Side-chain changes in a minibinder against a Streptomyces pentapeptide repeat-containing protein

The binder covered a largely hydrophobic patch of helices and loops near the C-terminus of a Streptomyces pentapeptide repeat-containing protein, along with part of its N-terminal segment. All structures and effects on binding described here were computed, not measured in a laboratory.

Target sequence: MAGVTRPAVTRPHAGRRLPTSLSGGQGAGGGPGRDSSVPPPFRHHGHDADPAGPPGDPLTLLATETDLTGLDFTGLDLRPALRRDPRPRTFTRCAFTEANLRGAHLVGIRFTEADLGGVDFRDCILEDCRLAEANLRAADFNGADLRGADLGELTIAIAAQFRGAVISPDQAAQICTALGLNVIS

Starting binder sequence: SKYPEGDEYFYVPSSDENGKAIFVLFQVKDGKLIFLDIAEVDVPLEDLSDDEIYELAEKALRR

Modelled complex:
């Protein structure tokens, strides 16, 4: 076991200042992630006989379908189903609020216009995945490996959602570009 | 990558219209590039020492 020594600080010569017009928007704070105007789905879990989605529950459909639209996976642990069937999937306008994916190895997953608010992505590996156009508010990517993911267009607020993640140099450039830095590789 | 093995931090500094330092913090650990945070501090960028950047990176790791 390697003991962790105090890391050295390396300063690239990049003391660039943002133009005044670009920096004016950064002080606004709490920009929405990709929070859309899509309202949350009604929750019927535990109070009604009305299940979370005909035809059949979301976990049953997740086990058999690869193109899933409008399903509600709120609060669910998706890991067993995805481990059993790791084939690529597209989730279009699905709700995943506070779903548990911690430690999952996701391959070829697209979260098109999905609500990923509060999802536990800690320690995930996202390989050939797309997070563009998803709501990432309060999702947790600490320890996640995002090098194989398409993060979409980044603002500063969206980039902040990826704290703690392992990224590629191209993704690092994306984050710097969101700050208004002209990254030349 | 062009980074040597071992733990290290680096940043891409910028400033807003009020002179506050804004920078992106990264760590290289075990050959992996980790995005730590986007940080804003109430001091001019040129006044930050290496130790102060290190402390910001450590704080970001605790979030």
């Amino acid at each position: 076991m390697a003991g962790v020594t105090r890391p050295a600080v390396t300063r690239p010569h990049a003391g660039r200042r943002l133009p005044t017009s670009l920096s004016g928007g950064q002080g606004a704070g709490g920009g929405p992630g990709r929070d859309s105007s899509v309202p949350p789905p009604f929750r019927h879990h535990g109070h009604d006989a009305d299940p979370a989605g005909p035809p059949g529950d979301p976990l049953t459909l997740l086990a058999t379908e690869t193109d899933l639209t409008g399903l509600d996976f709120t609060g669910l642990d998706l890991r067993p189903a995805l481990r059993r069937d790791p084939r690529p999937r597209t989730f279009t306008r699905c709700a995943f609020t506070e779903a548990n994916l911690r430690g999952a190895h996701l391959v070829g997953i697209r979260f098109t216009e999905a609500d990923l608010g509060g999802v536990d992505f800690r320690d995930c590996i996202l390989e050939d995945c797309r997070l563009a156009e998803a709501n990432l508010r309060a999702a947790d990517f600490n320890g996640a490996d995002l090098r194989g993911a398409d993060l979409g267009e980044l603002t500063i607020a969206i980039a902040a959602q990826f704290r703690g993640a392992v990224i590629s140099p191209d993704q690092a450039a994306q984050i710097c570009t969101a700050l208004g830095l002209n990254v030349i590789s | 990558s062009k980074y040597p093995e071992g733990d290290e931090y680096f940043y891409v500094p910028s400033s807003d219209e009020n002179g506050k330092a804004i920078f992106v913090l990264f760590q290289v650990k075990d050959g992996k590039l980790i995005f730590l945070d986007i940080a804003e501090v109430d001091v001019p960028l040129e006044d930050l020492s290496d130790d102060e950047i290190y402390e910001l990176a450590e704080k970001a790791l605790r979030r």

The 63-residue binder met the target with three strands and a helix. Each variant was made from the reference, the best design up to that point, and its changes were kept only if it became the new reference.

The first variant was P13S+I34F+L48K. Pro13, on the first strand, had grazed target Leu181, Ile34 on the third had rested against target Gly164, and the loop residue Leu48 had no steady partner. The variant came out ahead in the prediction and became the reference. Phe34 lay against target Val166, and in the shifted pose binder Ile38 gained packing with target Ala160 and a backbone hydrogen bond to Arg163. These gains may have outweighed the lost contact between binder Val12 and target Leu181.

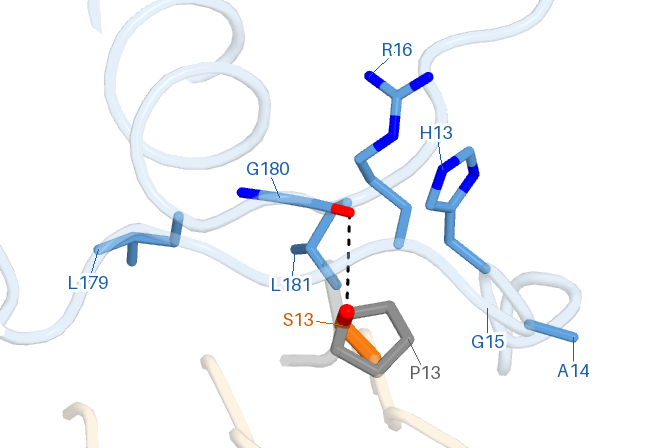
P13S near target Leu179, Gly180 and Leu181, with the old side chain gray, the new one orange and target residues blue. Throughout, dashed lines are the polar contacts of just the one model drawn; the text follows the consensus of the predictions, so the two can differ.

P4E+D7E+N18D+L36V altered three loop residues without lasting contacts, plus third-strand Leu36, which had brushed target Arg163 and Gly164. Predicted affinity was essentially unchanged, and the reference stood. Val36 brushed the same pair, suggesting that little depended on this side chain.

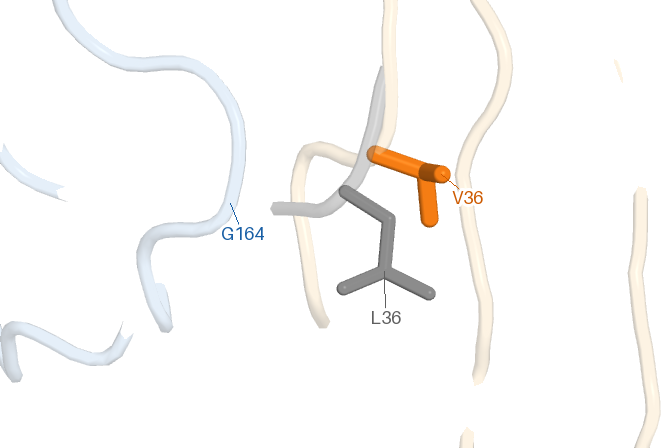
L36V beside target Gly164.

E5P+L33F+F35Q combined a non-contacting loop position with two on the third strand. Leu33 had packed against target Ile167 and hydrogen-bonded to its backbone. Phe35 had sat among target Ala159, Phe162, Arg163, Ile167 and Ile175, with backbone bonds to Gly164 and Ala165. This was a far poorer predicted binder, and it could not be placed reliably. Polar glutamine probably suited the hydrophobic site badly, although that change was not tested alone.

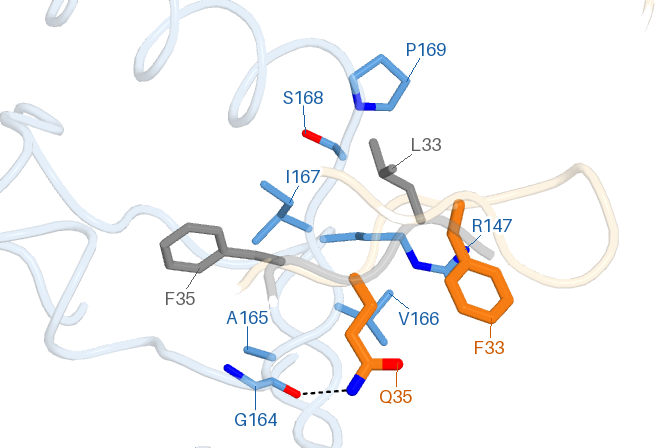
F35Q and L33F along target residues Gly164 to Pro169.

In N18R+F26L+I38S, Asn18 had made no regular contact, second-strand Phe26 had covered target Ile167, Ala172 and Cys176, and third-strand Ile38 had packed against target Ile156, Ala160 and Leu179. Predicted affinity was lower. Leu26 and Ser38 only skimmed the surface, and the backbone bond to target Arg163 disappeared. The smaller side chains presumably gave up more hydrophobic packing than new contacts by binder Val24 and Phe35 restored.

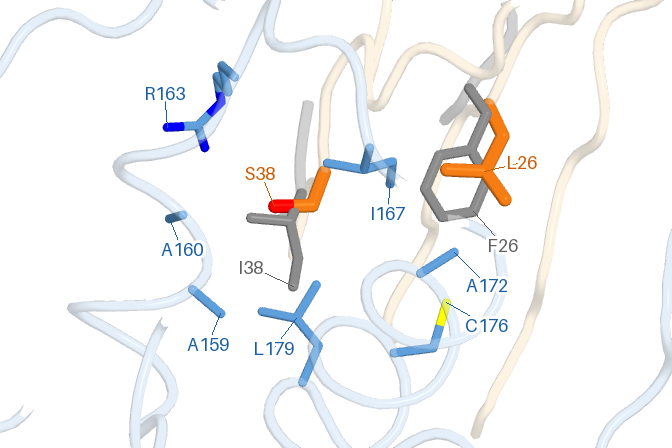
I38S and F26L with target Ala160, Ile167, Cys176 and Leu179.

F26M+F35S+D37Q replaced the two phenylalanines that met at target Ile167, together with Asp37, which had formed a salt bridge with target Arg163. The variant fell far behind in the prediction and had no dependable pose. Losing two aromatic rings and a charge pair at once was the likely cause.

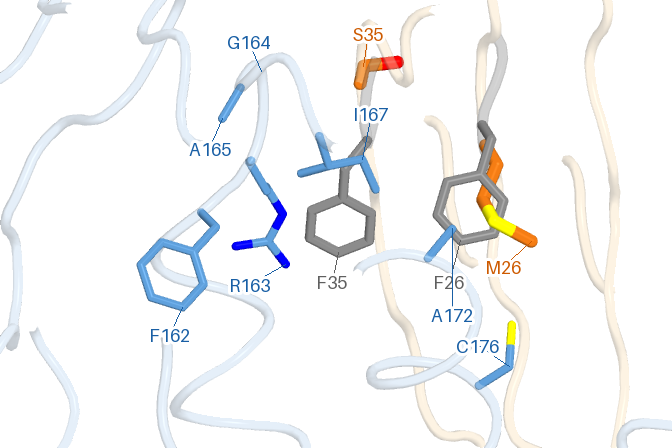
F35S and F26M, laid onto the earlier pose, near target Phe162, Ile167 and Cys176.

Of the residues replaced in Y9Q+S14G+F34I+E58S, only Phe34 had a steady contact in the reference, with target Val166. The variant was a better predicted binder and took over as the reference. The restored Ile34 returned to target Gly164, Gly14 lightly touched target Leu181, and binder Ile38 left target Ala160. These contacts did not explain the gain.

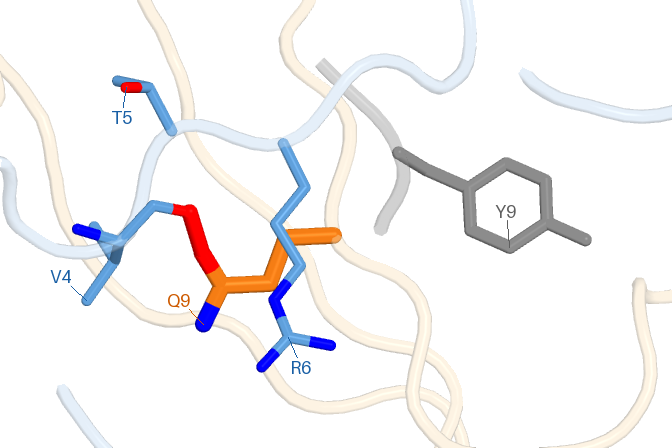
Y9Q near target Val4, Thr5 and Arg6, with the old binder laid onto the new pose.

D7L+F10Y+I34A changed the non-contacting Asp7, first-strand Phe10, which had leaned on target Ala8, and Ile34, next to target Gly164. It came out behind in the prediction. Tyr10 held no stable contact, and Ala34 made only glancing ones with target Ala165 to Ile167. Reduced packing at either position could have been responsible.

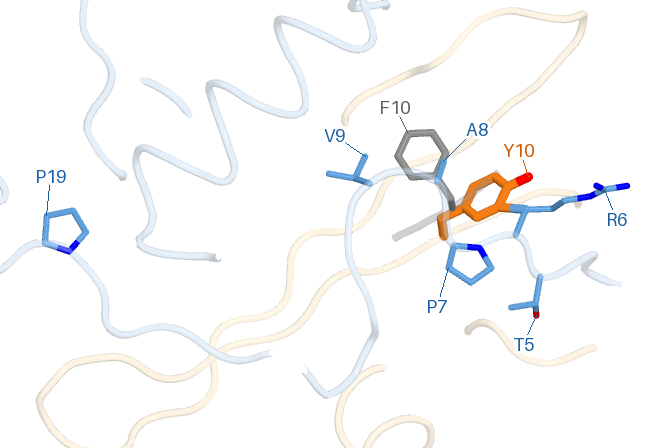
F10Y beside target residues Thr5 to Val9.

None of the residues replaced in D7E+Q9Y+S13V had touched the target consistently. Predicted affinity was lower than for the reference. The new residues also lacked partners, and binder Ile38 regained target Ala160, so the contacts offered no clear reason.

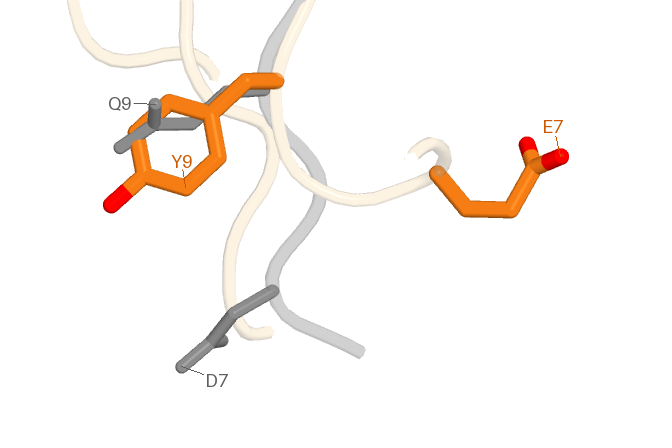
Q9Y and D7E, with the old binder laid onto the new pose and no target residue close enough to draw.

L33Y+D50Y+S58N involved Leu33, the partner of target Ile167, and two helix residues then without steady contacts. The result was a poorer predicted binder. Tyr33 kept the backbone bond and also reached target Pro169, Tyr50 lay against target Arg11, and Asn58 grazed target Pro7. The added contacts brought no net benefit, and the cause of the decline was unclear.

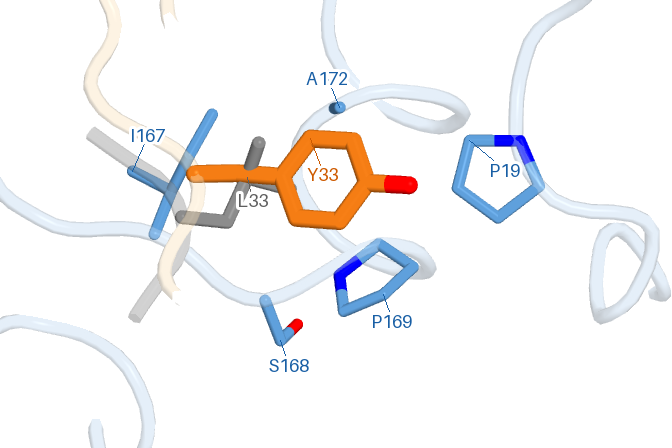
L33Y with target Ile167, Pro169 and Ala172.

Y3F+E40F+L61F introduced three phenylalanines. The loop residue Tyr3 had brushed target Leu22, third-strand Glu40 had brushed target Ile156, and Leu61 in the helix had no partner. Predicted affinity was higher, making this the reference. Phe40 lightly touched target Ile156 and Leu179, binder Ile38 again met target Ala160, and the other two rings found no lasting contact. A nonpolar ring may have suited this hydrophobic edge better than a carboxylate.

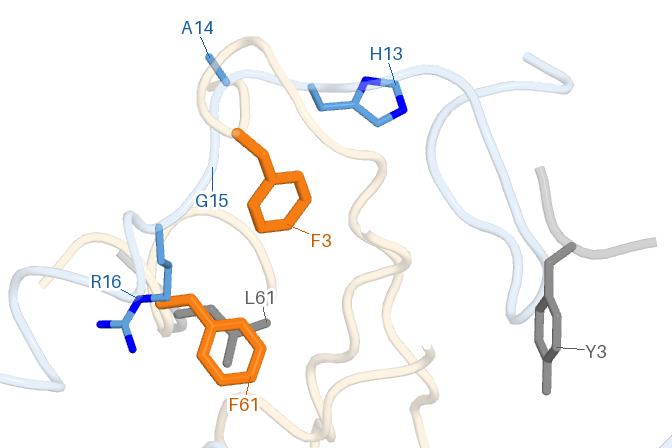
Y3F and L61F with target His13 to Arg16, the old binder laid onto the new pose.

In K2V+L33V+D50L, only Leu33 had been engaged, again with target Ile167. The prediction put this variant behind. Val33 preserved both the packing and the backbone bond, and the other two positions stayed unengaged, leaving the loss without an evident explanation.

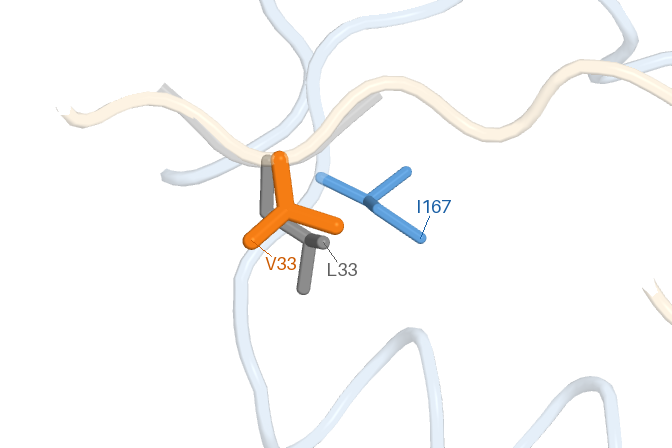
L33V beside target Ile167, with the old binder laid onto the new pose.

E8Y+F35G+A60I altered two non-contacting residues and Phe35, which had nestled among target Phe162, Arg163, Ile167 and Ile175. Predicted affinity was far lower, and no trustworthy pose emerged. Glutamine, serine and glycine at position 35 had now all accompanied the same collapse. Each could still offer backbone hydrogen bonds, which pointed to the missing ring as the common cause.

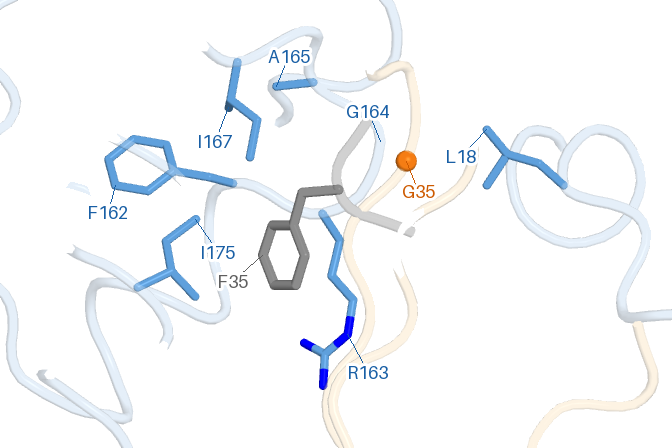
F35G, laid onto the earlier pose, among target Phe162, Arg163, Ile167 and Ile175.

In S15P+I38V+Y54D, first-strand Ser15 had skimmed target Gly180 and Leu181, Ile38 had covered target Ala160 and Leu179, and Tyr54 in the helix had grazed target Val4 and His13. This better predicted binder became the reference. Pro15 rested on target Arg6, Val38 retained target Leu179, and Asp54 brushed target Arg11 and Pro12. Binder Gln9 gained packing and a backbone bond with target His13, while binder Phe10 met target Thr10. Closer pairing of the first strand with the target's N-terminal segment probably underlay the gain, though no single change could be credited.

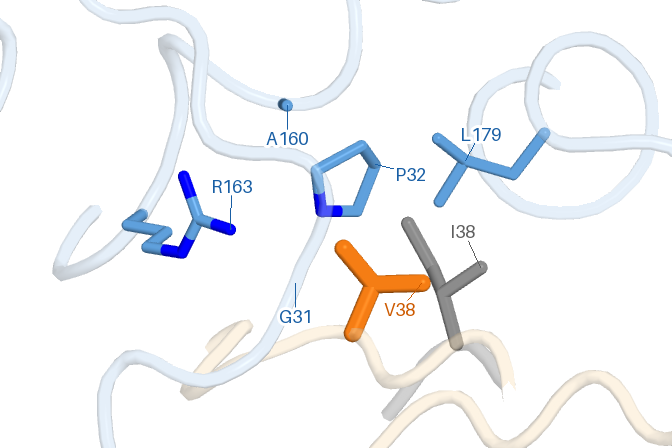
I38V with target Ala160, Arg163 and Leu179.

D37I+A39T+S58L replaced Asp37, salt-bridged to target Arg163, the non-contacting Ala39, and Ser58, in faint contact with target His13. It came out far behind in the prediction. Ile37 scarcely reached the arginine, and binder Gln9 and Phe10 lost their hold on target His13 and Thr10. Both the missing charge pair and the loosened first strand plausibly contributed.

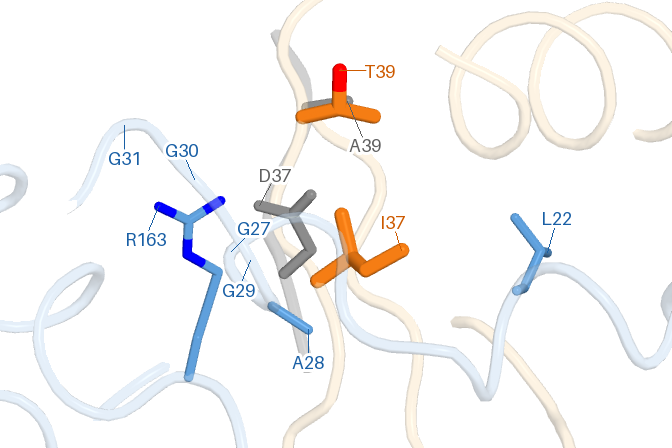
D37I and A39T near target Arg163 and Gly27 to Gly31.

In F10Y+L33F+F40L, the old residues had packed against target Thr10, Ile167 and Ile156, respectively. The variant was a much poorer predicted binder. Tyr10 and Phe33 kept their partners and added target Pro12 and Pro169, but Leu40 lost its contact and binder Val24 left target Leu181. That lost packing may have mattered, although F10Y and L33F had each appeared in an earlier losing variant.

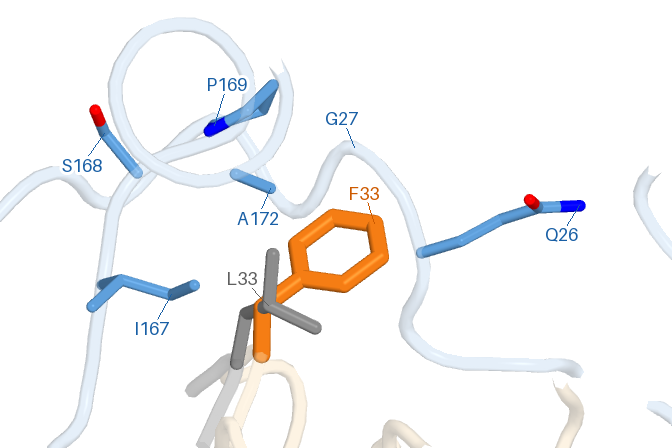
L33F with target Ile167, Pro169 and Ala172.

The best design overall was the reference established by S15P+I38V+Y54D. Relative to the start it carried Y3F+Y9Q+P13S+S14G+S15P+I38V+E40F+L48K+Y54D+E58S+L61F, and it was a far better predicted binder, with a confidently modelled interface.

Final binder sequence: SKFPEGDEQFYVSGPDENGKAIFVLFQVKDGKLIFLDVAFVDVPLEDKSDDEIDELASKAFRR

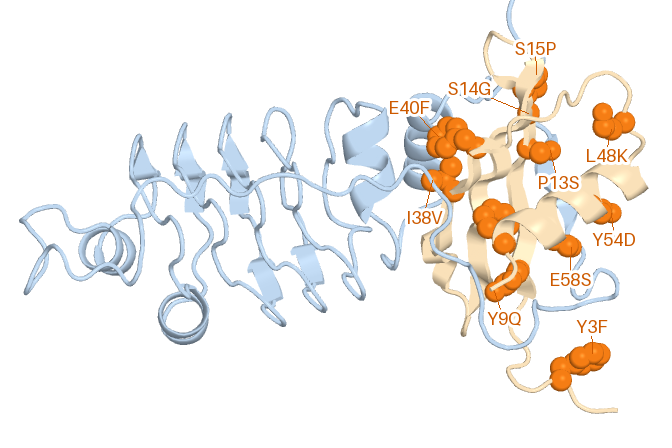
The final complex, with the target pale blue, the binder pale orange and side chains that differ from the start as orange spheres.

Against this target, the predictions favored a third strand bonded through its backbone to target Gly164, Ala165 and Ile167. On that strand they favored leucine at position 33, phenylalanine at 35, aspartate at 37 opposite target Arg163, a branched hydrophobic residue at 38 and, more tentatively, phenylalanine at 40. Binder Val12, Ile22, Val24 and Phe26 supplied nonpolar cover for the neighboring surface around target Cys176 and Leu181. In a second contact region, binder Gln9, Tyr11 and Ser13 paired through their backbones with target His13, Arg11 and Val9, and binder Asp50 formed a salt bridge with target Arg11.

Since changes always came in groups, the preferences at single positions remained inferences. The predictions argued most strongly against removing the ring of binder Phe35 or the charge of Asp37. They also disfavored variants that replaced Leu33, Phe26 or Asp50, or that placed tyrosine at position 10 or serine at 38.